# Reshaping a minibinder against dihydroneopterin aldolase

The starting design is an 80-residue minibinder that pairs its first strand with a strand of the target and rests its second helix on the surface alongside. The target is 7,8-dihydroneopterin aldolase from Bacteroidota, or possibly one domain of it.

Target sequence: MKTTVSIKGAEFHSYHGYYEEERKAGNQFIIDAEVELKTFDSGDDNIHDTVNYEQIYNVCKEEMNNTQKLLETVVFNIINRFKNDLNNVSGGKVKLEKIGPQLGGKVGKAIVEMEF

Starting design: GRLKLRIVLENEDNTFEFRLKLEDDDSADFKRAFDEGIAALEEMIERAAEQGNEDLADNLTHFAEMLRELQRMMERFNRQ

Predicted complex (target, then binder):
């Protein structure tokens, strides 16, 4: 049995961007993140061994405040923190969506998603 | 370990999607996936330019440059 803990629709105004103009003005971003937990052997009070919403959110918030040129770097850093800093993690997925960039003269979106 | 990457660029008329799946230590999969993604982008860039959609052609050209940067980053990480 697989157990996941997730946040969806977390909104940030952040300054990631390849263009300097983007890093000055900022953009709206949305993060969906989930962490898959290793199988529990008892279903007891192992709260110290489990991930909760606040831990997931805090990792995302901290990395969204750490401005990067590539969105992929932001997502990669979040993934690595899920893998290395949180207990009892067997997998995870992070989707970072940048809202409203121009694509072909129209309002578009860019999505970067990594899963481990 | 295992890593999957998905990048999507879309508007109401167009969708570009790049996917990479790395099982463990397989740099050939990195090169192949990026070469395929870049080739697909180059075709889309040409079509956009032929249709007079220079904004799209410029956006996709820039994204191809970003894919090469991403490739270098991931190869360094995987090689260490």
């Amino acid at each position: 049995m697989k157990t996941t803990v997730s946040i969806k629709g977390a909104e940030f105004h952040s300054y990631h961007g390849y263009y300097e103009e983007e890093r000055k003005a900022g953009n709206q971003f949305i993060i969906d993140a989930e962490v898959e937990l290793k199988t529990f052997d008892s279903g007891d009070d192992n709260i110290h061994d489990t991930v909760n919403y606040e831990q997931i959110y805090n990792v995302c918030k901290e990395e969204m405040n750490n401005t990067q040129k590539l969105l992929e770097t932001v997502v990669f850093n979040i993934i690595n923190r899920f893998k290395n800093d949180l207990n009892n993690v067997s997998g995870g997925k992070v989707k970072l969506e940048k809202i409203g960039p121009q694509l072909g003269g129209k309002v578009g979106k860019a999505i970067v998603e990594m899963e481990f | 370990g295992r890593l999957k990457l998905r990048i999507v660029l879309e508007n109401e008329d167009n969708t570009f999607e790049f996917r990479l799946k790395l099982e463990d230590d397989d740099s050939a999969d990195f090169k192949r996936a990026f070469d395929e993604g870049i080739a697909a982008l180059e075709e889309m860039i040409e079509r956009a330019a032929e249709q007079g959609n220079e904004d799209l052609a410029d956006n996709l050209t820039h994204f191809a440059e970003m894919l090469r940067e991403l490739q270098r980053m991931m190869e360094r990480f995987n090689r260490q």

Nothing here is measured in a lab: every structure and effect is a computed prediction. Each candidate adds swaps to the current lead, the best design so far. Residues belong to the binder unless marked as the target's.

## Candidate 1

After N59L+L70F, how well is this binder predicted to bind?

Probably better than before, and it becomes the current lead. On the second helix, L70 lies against target E72, while the larger F70 also reaches target F76 and M114, plausibly filling a hydrophobic patch. L59 trades asparagine's hydrogen bond to the backbone of target G104 for nonpolar contact with target V107. Either swap could carry the gain.

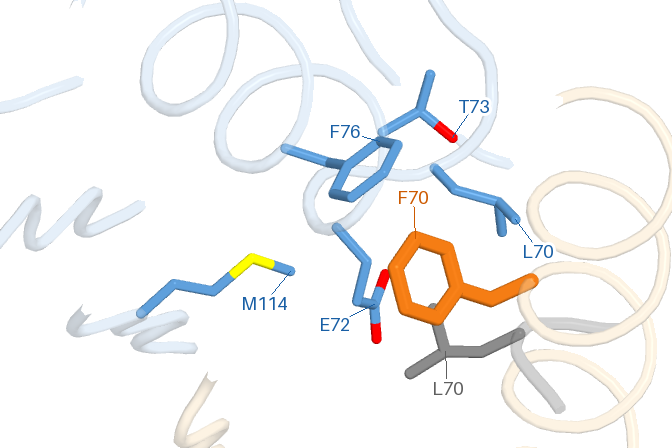
L70F beside target E72, F76 and M114, with the old side chain gray, the new one orange and target residues blue. Dashes in these pictures mark polar contacts in a single prediction; the text follows the consensus of the predictions, so the two can differ.

## Candidate 2

If the binder carries L5R+L9I+L59W+M66L, does its predicted binding get stronger?

No, it is expected to weaken sharply, and no reliable pose emerges. In the current lead, L5 touches target M114, L9 and L59 meet target V107, and M66 reaches target Y18, L70 and L103. A charge at 5 or bulk at 59 may disrupt this largely nonpolar fit.

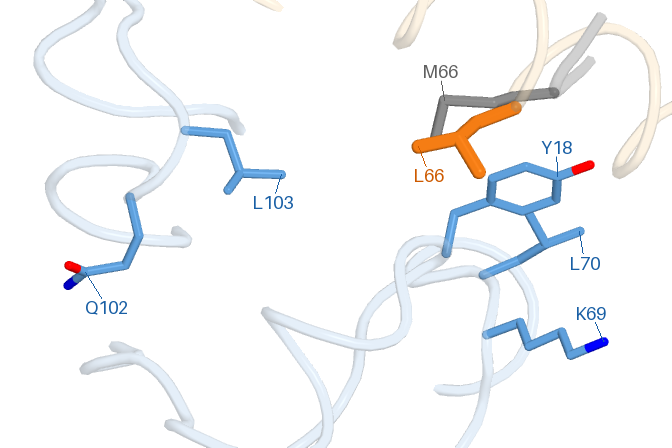
M66L near target Y18, L70 and L103.

## Candidate 3

What's the likely effect of L3M+E10K+F70Y+M74Q?

A large predicted loss in binding, with the binder's placement uncertain. L3, F70 and M74 all contact target F76 in the current lead, so added polarity there may be costly. E10K also puts a positive charge where glutamate forms a salt bridge with target K109.

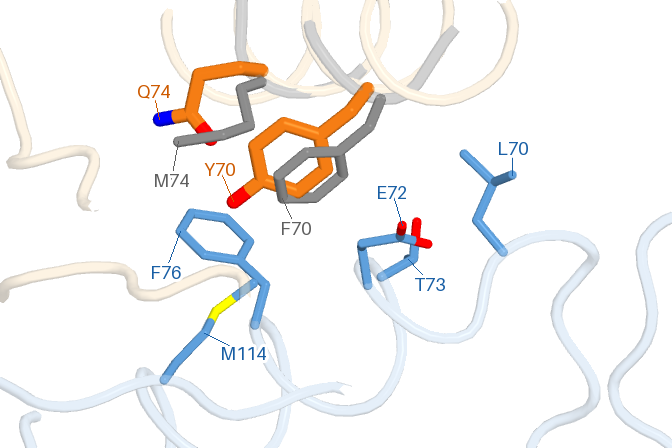
F70Y+M74Q laid onto the earlier pose, near target E72, F76 and M114.

## Candidate 4

Can I order L5V+D26T+H62D+M66S without expecting to lose binding?

Yes, predicted binding improves, and this becomes the current lead. H62 only grazes the target, whereas D62 nestles against target Y18 and Y19, hydrogen-bonds to the latter and forms a salt bridge with target K106. That makes it the likeliest contributor, though it is not tested alone. The smaller V5 and S66 still touch target M114 and Y18 respectively, and loop position 26 makes no lasting contact.

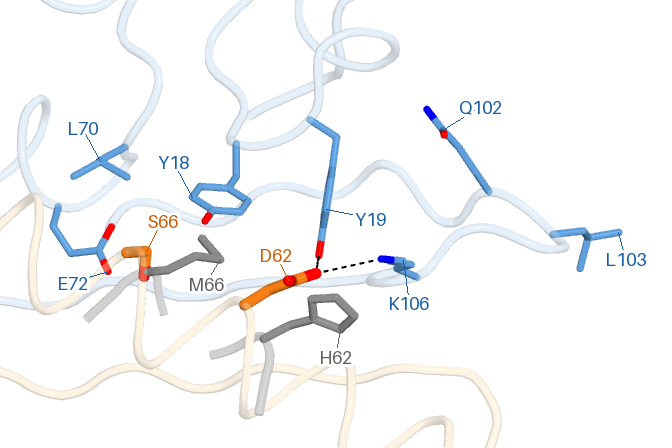
H62D+M66S near target Y18, Y19 and K106.

## Candidate 5

True or false: R2S+I7S+F63L+E69D is predicted to outperform the current lead?

False, it falls far behind. I7 fits against target E72 and V112, while S7 offers just a hydrogen bond to that glutamate, perhaps a poor exchange for nonpolar bulk. Salt bridges from position 69 to target K69 and from D62 to target K106 also disappear.

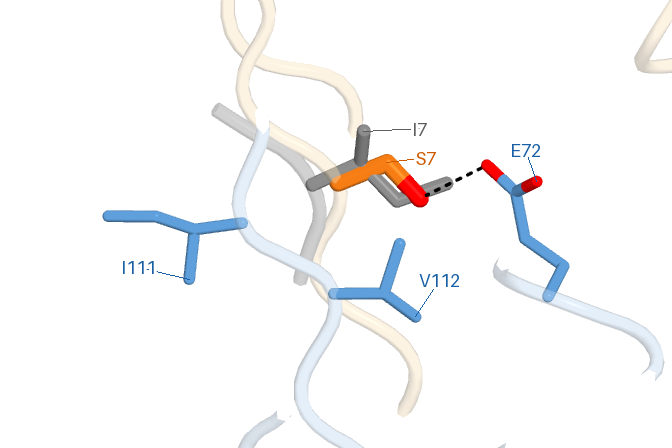
I7S beside target E72, I111 and V112.

## Candidate 6

With K4R+L9Q+E10M+L59M, how well is the binder expected to bind?

Probably much less well, and it finds no dependable pose. In the current lead, K4 and E10 pair through their backbones with the target strand, and L59 touches target V107. Polar Q9 might unsettle that pairing, but there are no new contacts to judge by.

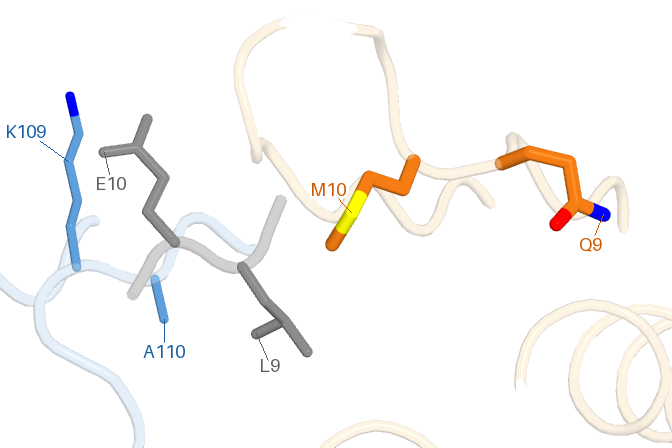
E10M+L9Q laid onto the earlier pose, near target K109 and A110.

## Candidate 7

Would R2E+E10M+L59F+F70L strengthen modelled binding?

No, it is predicted to weaken greatly. Returning to leucine at 70 gives up target F76 and M114, and F59 loses leucine's contact with target V107. M10 keeps the backbone bond to target K109 but drops the one to target G108. The damage may therefore span both helix and strand.

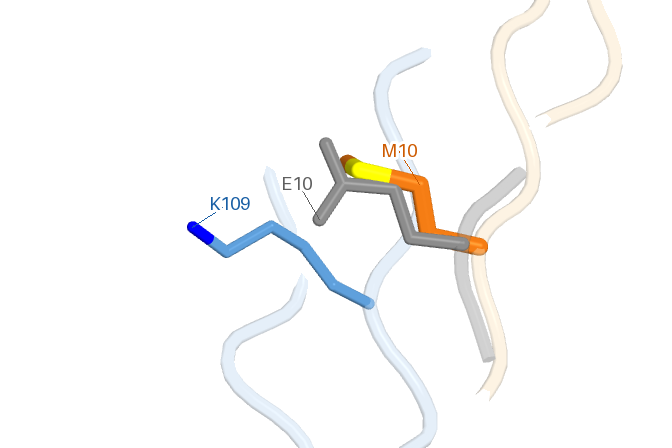
E10M beside target K109.

## Candidate 8

What is K4R+E65I+L67Y+F70Y likely to do?

Cause a steep loss in predicted binding. R4 gains a salt bridge with target E115, but I65 cannot keep glutamate's hydrogen bond to target Y18, and Y70 loses target F76. L59 also leaves target V107. The losses along the helix appear to outweigh the strand's gain.

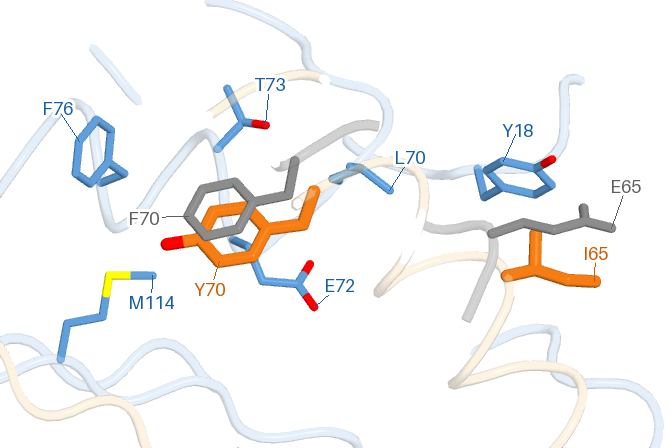
F70Y+E65I near target Y18, E72, F76 and M114.

## Candidate 9

Can I order S66I+E69V+F70A+F77Y and expect to keep binding?

No, predicted binding drops heavily. Alanine is too short to replace the F70 ring against target F76 and M114. Position 66 lets go of target Y18, and D62 of target Y19 and K106. A hydrogen bond from Y77 to target K83 and contact between V69 and target L70 apparently cannot compensate.

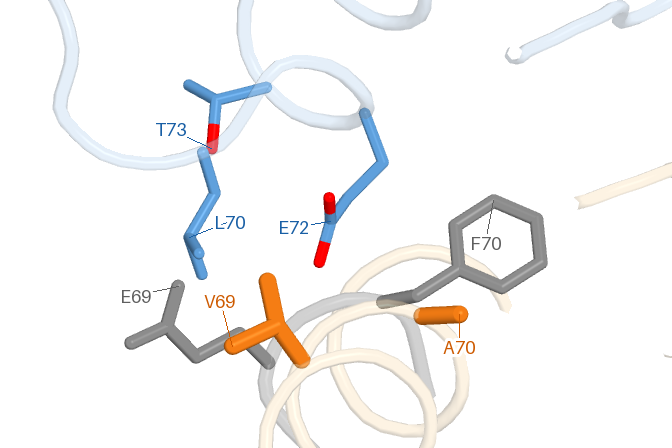
F70A+E69V near target L70, E72 and T73, with the old binder laid onto the new pose.

## Candidate 10

True or false: R2S+F70Y beats the current lead in computed binding?

False, it trails by a wide margin. Position 2 hardly meets the target either way, and Y70 retains target E72, F76 and M114. Farther away, D62 loses target Y18, Y19 and K106. The added hydroxyl may shift the helix, but local contacts do not explain the drop, and R2S cannot be excluded.

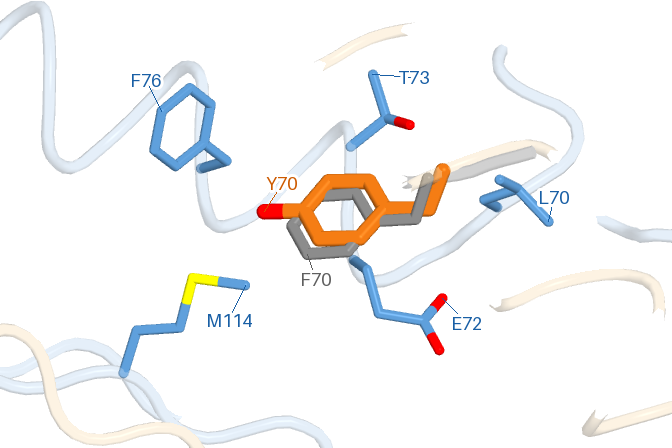
F70Y beside target E72, F76 and M114.

## Candidate 11

After R2G+V5I+E69A+F70D, how does predicted binding look?

Far weaker than before. D70 replaces a well-packed ring with a negative charge close to target E72, where repulsion is likely. A69 gives up the salt bridge with target K69, and D62 again parts from target Y19 and K106. I5 still touches target M114.

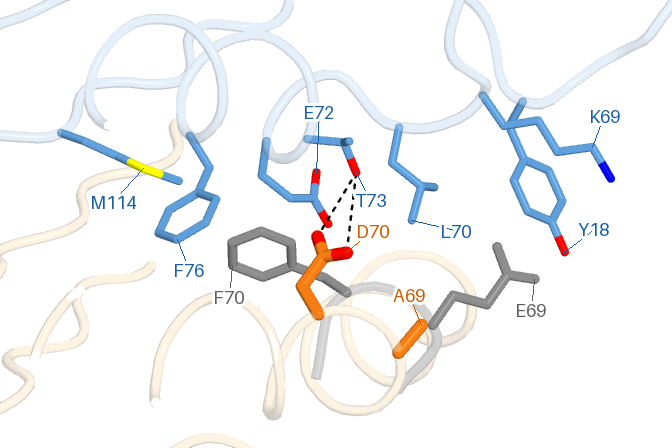
F70D+E69A near target K69, E72, F76 and M114.

## Candidate 12

If the binder carries R6K+D62E+S66R+F77M, is it expected to bind more strongly?

No, it is predicted to weaken. K6 preserves arginine's contacts with target E113, so the cause probably lies elsewhere. The longer E62 keeps the hydrogen bond to target Y19 but loses the tyrosine packing and the salt bridge with target K106. R66 adds contact with target L70, while M77 no longer reaches target N80.

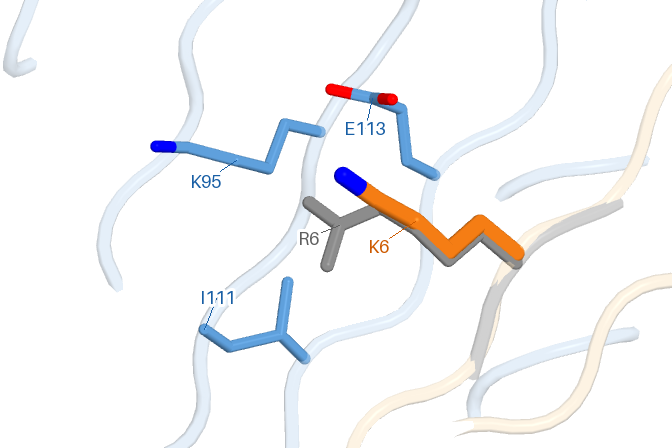
R6K beside target K95, I111 and E113.

## Candidate 13

What's the likely effect of V8E+S66P+L67F+F70V?

A large loss in predicted binding, without a trustworthy pose. Proline tends to break helices, and here it replaces a serine resting on target Y18. Valine probably also lacks the reach of F70 toward target F76 and M114. Neither explanation is tested separately.

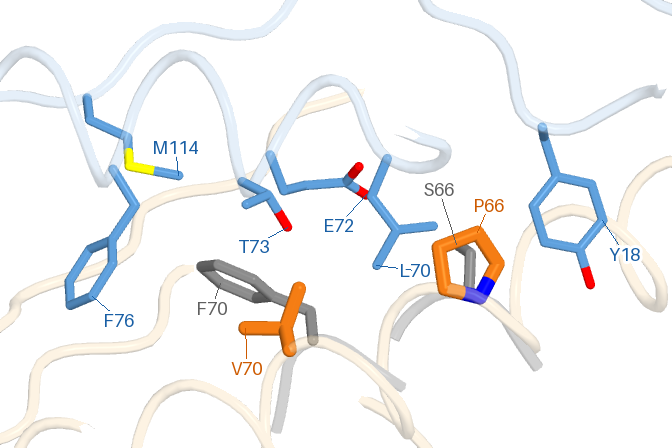
F70V+S66P laid onto the earlier pose, near target Y18, F76 and M114.

## Candidate 14

Can I order N11T+S66L without expecting weaker binding?

No, predicted binding drops. T11 gains contact with target V107, and L66 touches target Y18 as serine does. However, D62 loses target Y18, Y19 and K106. A larger residue one helical turn away may keep the aspartate from settling, though T11 could also contribute.

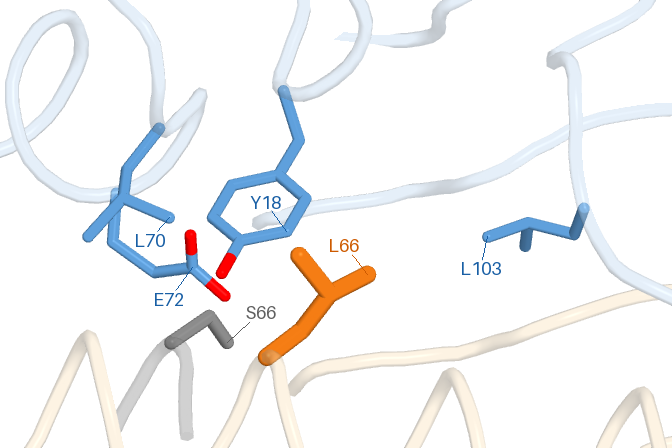
S66L near target Y18, L70 and L103.

## Candidate 15

True or false: F30V+E69D+M73V+F77Y is predicted to outperform the current lead?

True, and it takes over as the current lead. Y77 keeps the ring's contacts with target F76 and N80 and adds a hydrogen bond to target N84, a possible source of the gain, although the same swap does not rescue candidate 9. V73 stays against target F76, and position 30 has no stable target contact. D69 loses the salt bridge with target K69, suggesting that this link is dispensable.

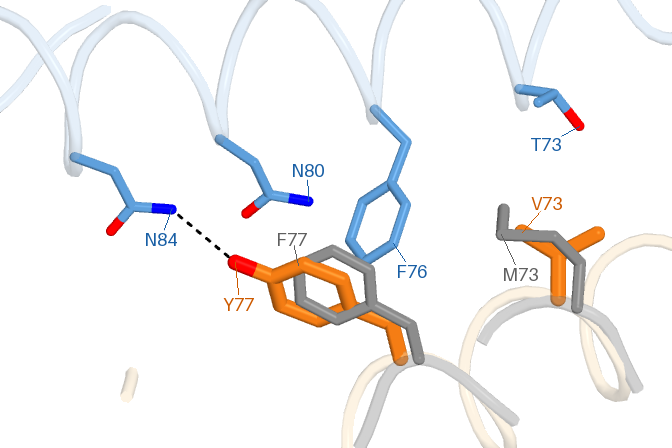
F77Y+M73V near target F76, N80 and N84.

## Candidate 16

After R2M+N11S+L59S+Y77R, how well is this binder predicted to bind?

Probably much less well. R77 still lies against target F76 and N80 but lacks the hydrogen bond to target N84. S59 leaves target V107 for target L103 and the backbone of target G104, much like the original asparagine, and E10 loses its backbone bond to target G108. Changes at both ends of the interface may contribute.

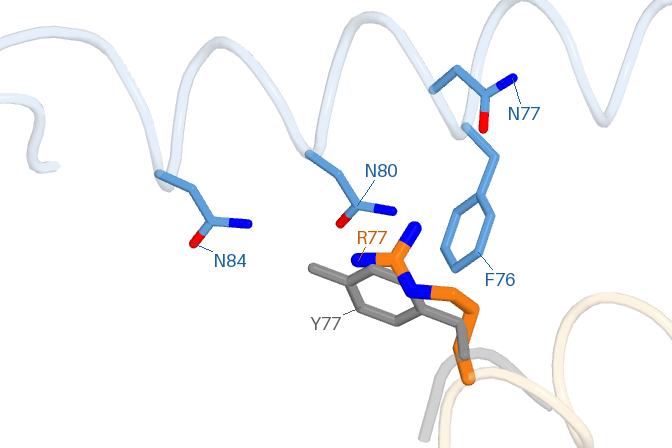
Y77R near target F76, N80 and N84.

## What does this target want from a binder?

Candidate 15 is the best design overall, with a confidently modelled interface and far better predicted binding than the start. It combines the swaps of candidates 1, 4 and 15.

Final design: GRLKVRIVLENEDNTFEFRLKLEDDTSADVKRAFDEGIAALEEMIERAAEQGNEDLADLLTDFAESLRDFQRVMERYNRQ

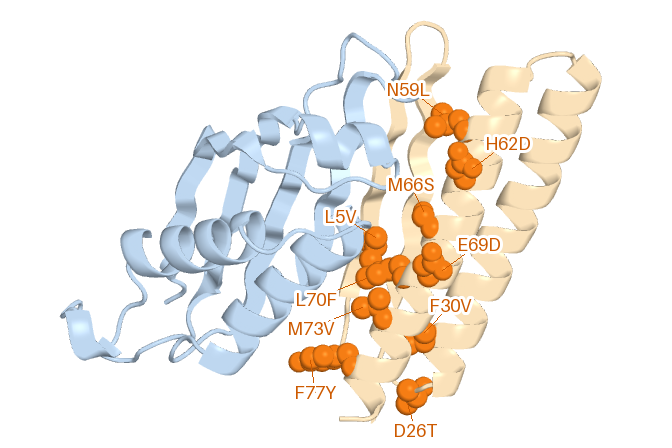
The whole final complex, with the target pale blue, the binder pale orange and side chains that differ from the start as orange spheres.

The predictions favor a strand whose positions 4, 6, 8 and 10 pair with the target backbone between target G108 and E115. Nonpolar V5 and I7 cover target M114 and V112, while R6 offers a positive charge to target E113.

On the helix, they favor leucine at 59 against target V107, and a short acid at 62 among target Y18, Y19 and K106. Nearby, E65 hydrogen-bonds to target Y18 and position 66 stays small. Hydrophobic F70, V73 and M74 gather around target F76, joined by a tyrosine at 77 that also reaches target N84.

Because swaps always come in groups, these preferences are inferences. The predictions argue against replacing F70, even with tyrosine, and against polar residues at 5, 7 or 9, bulk or proline at 66, and changes that pull D62 from its partners.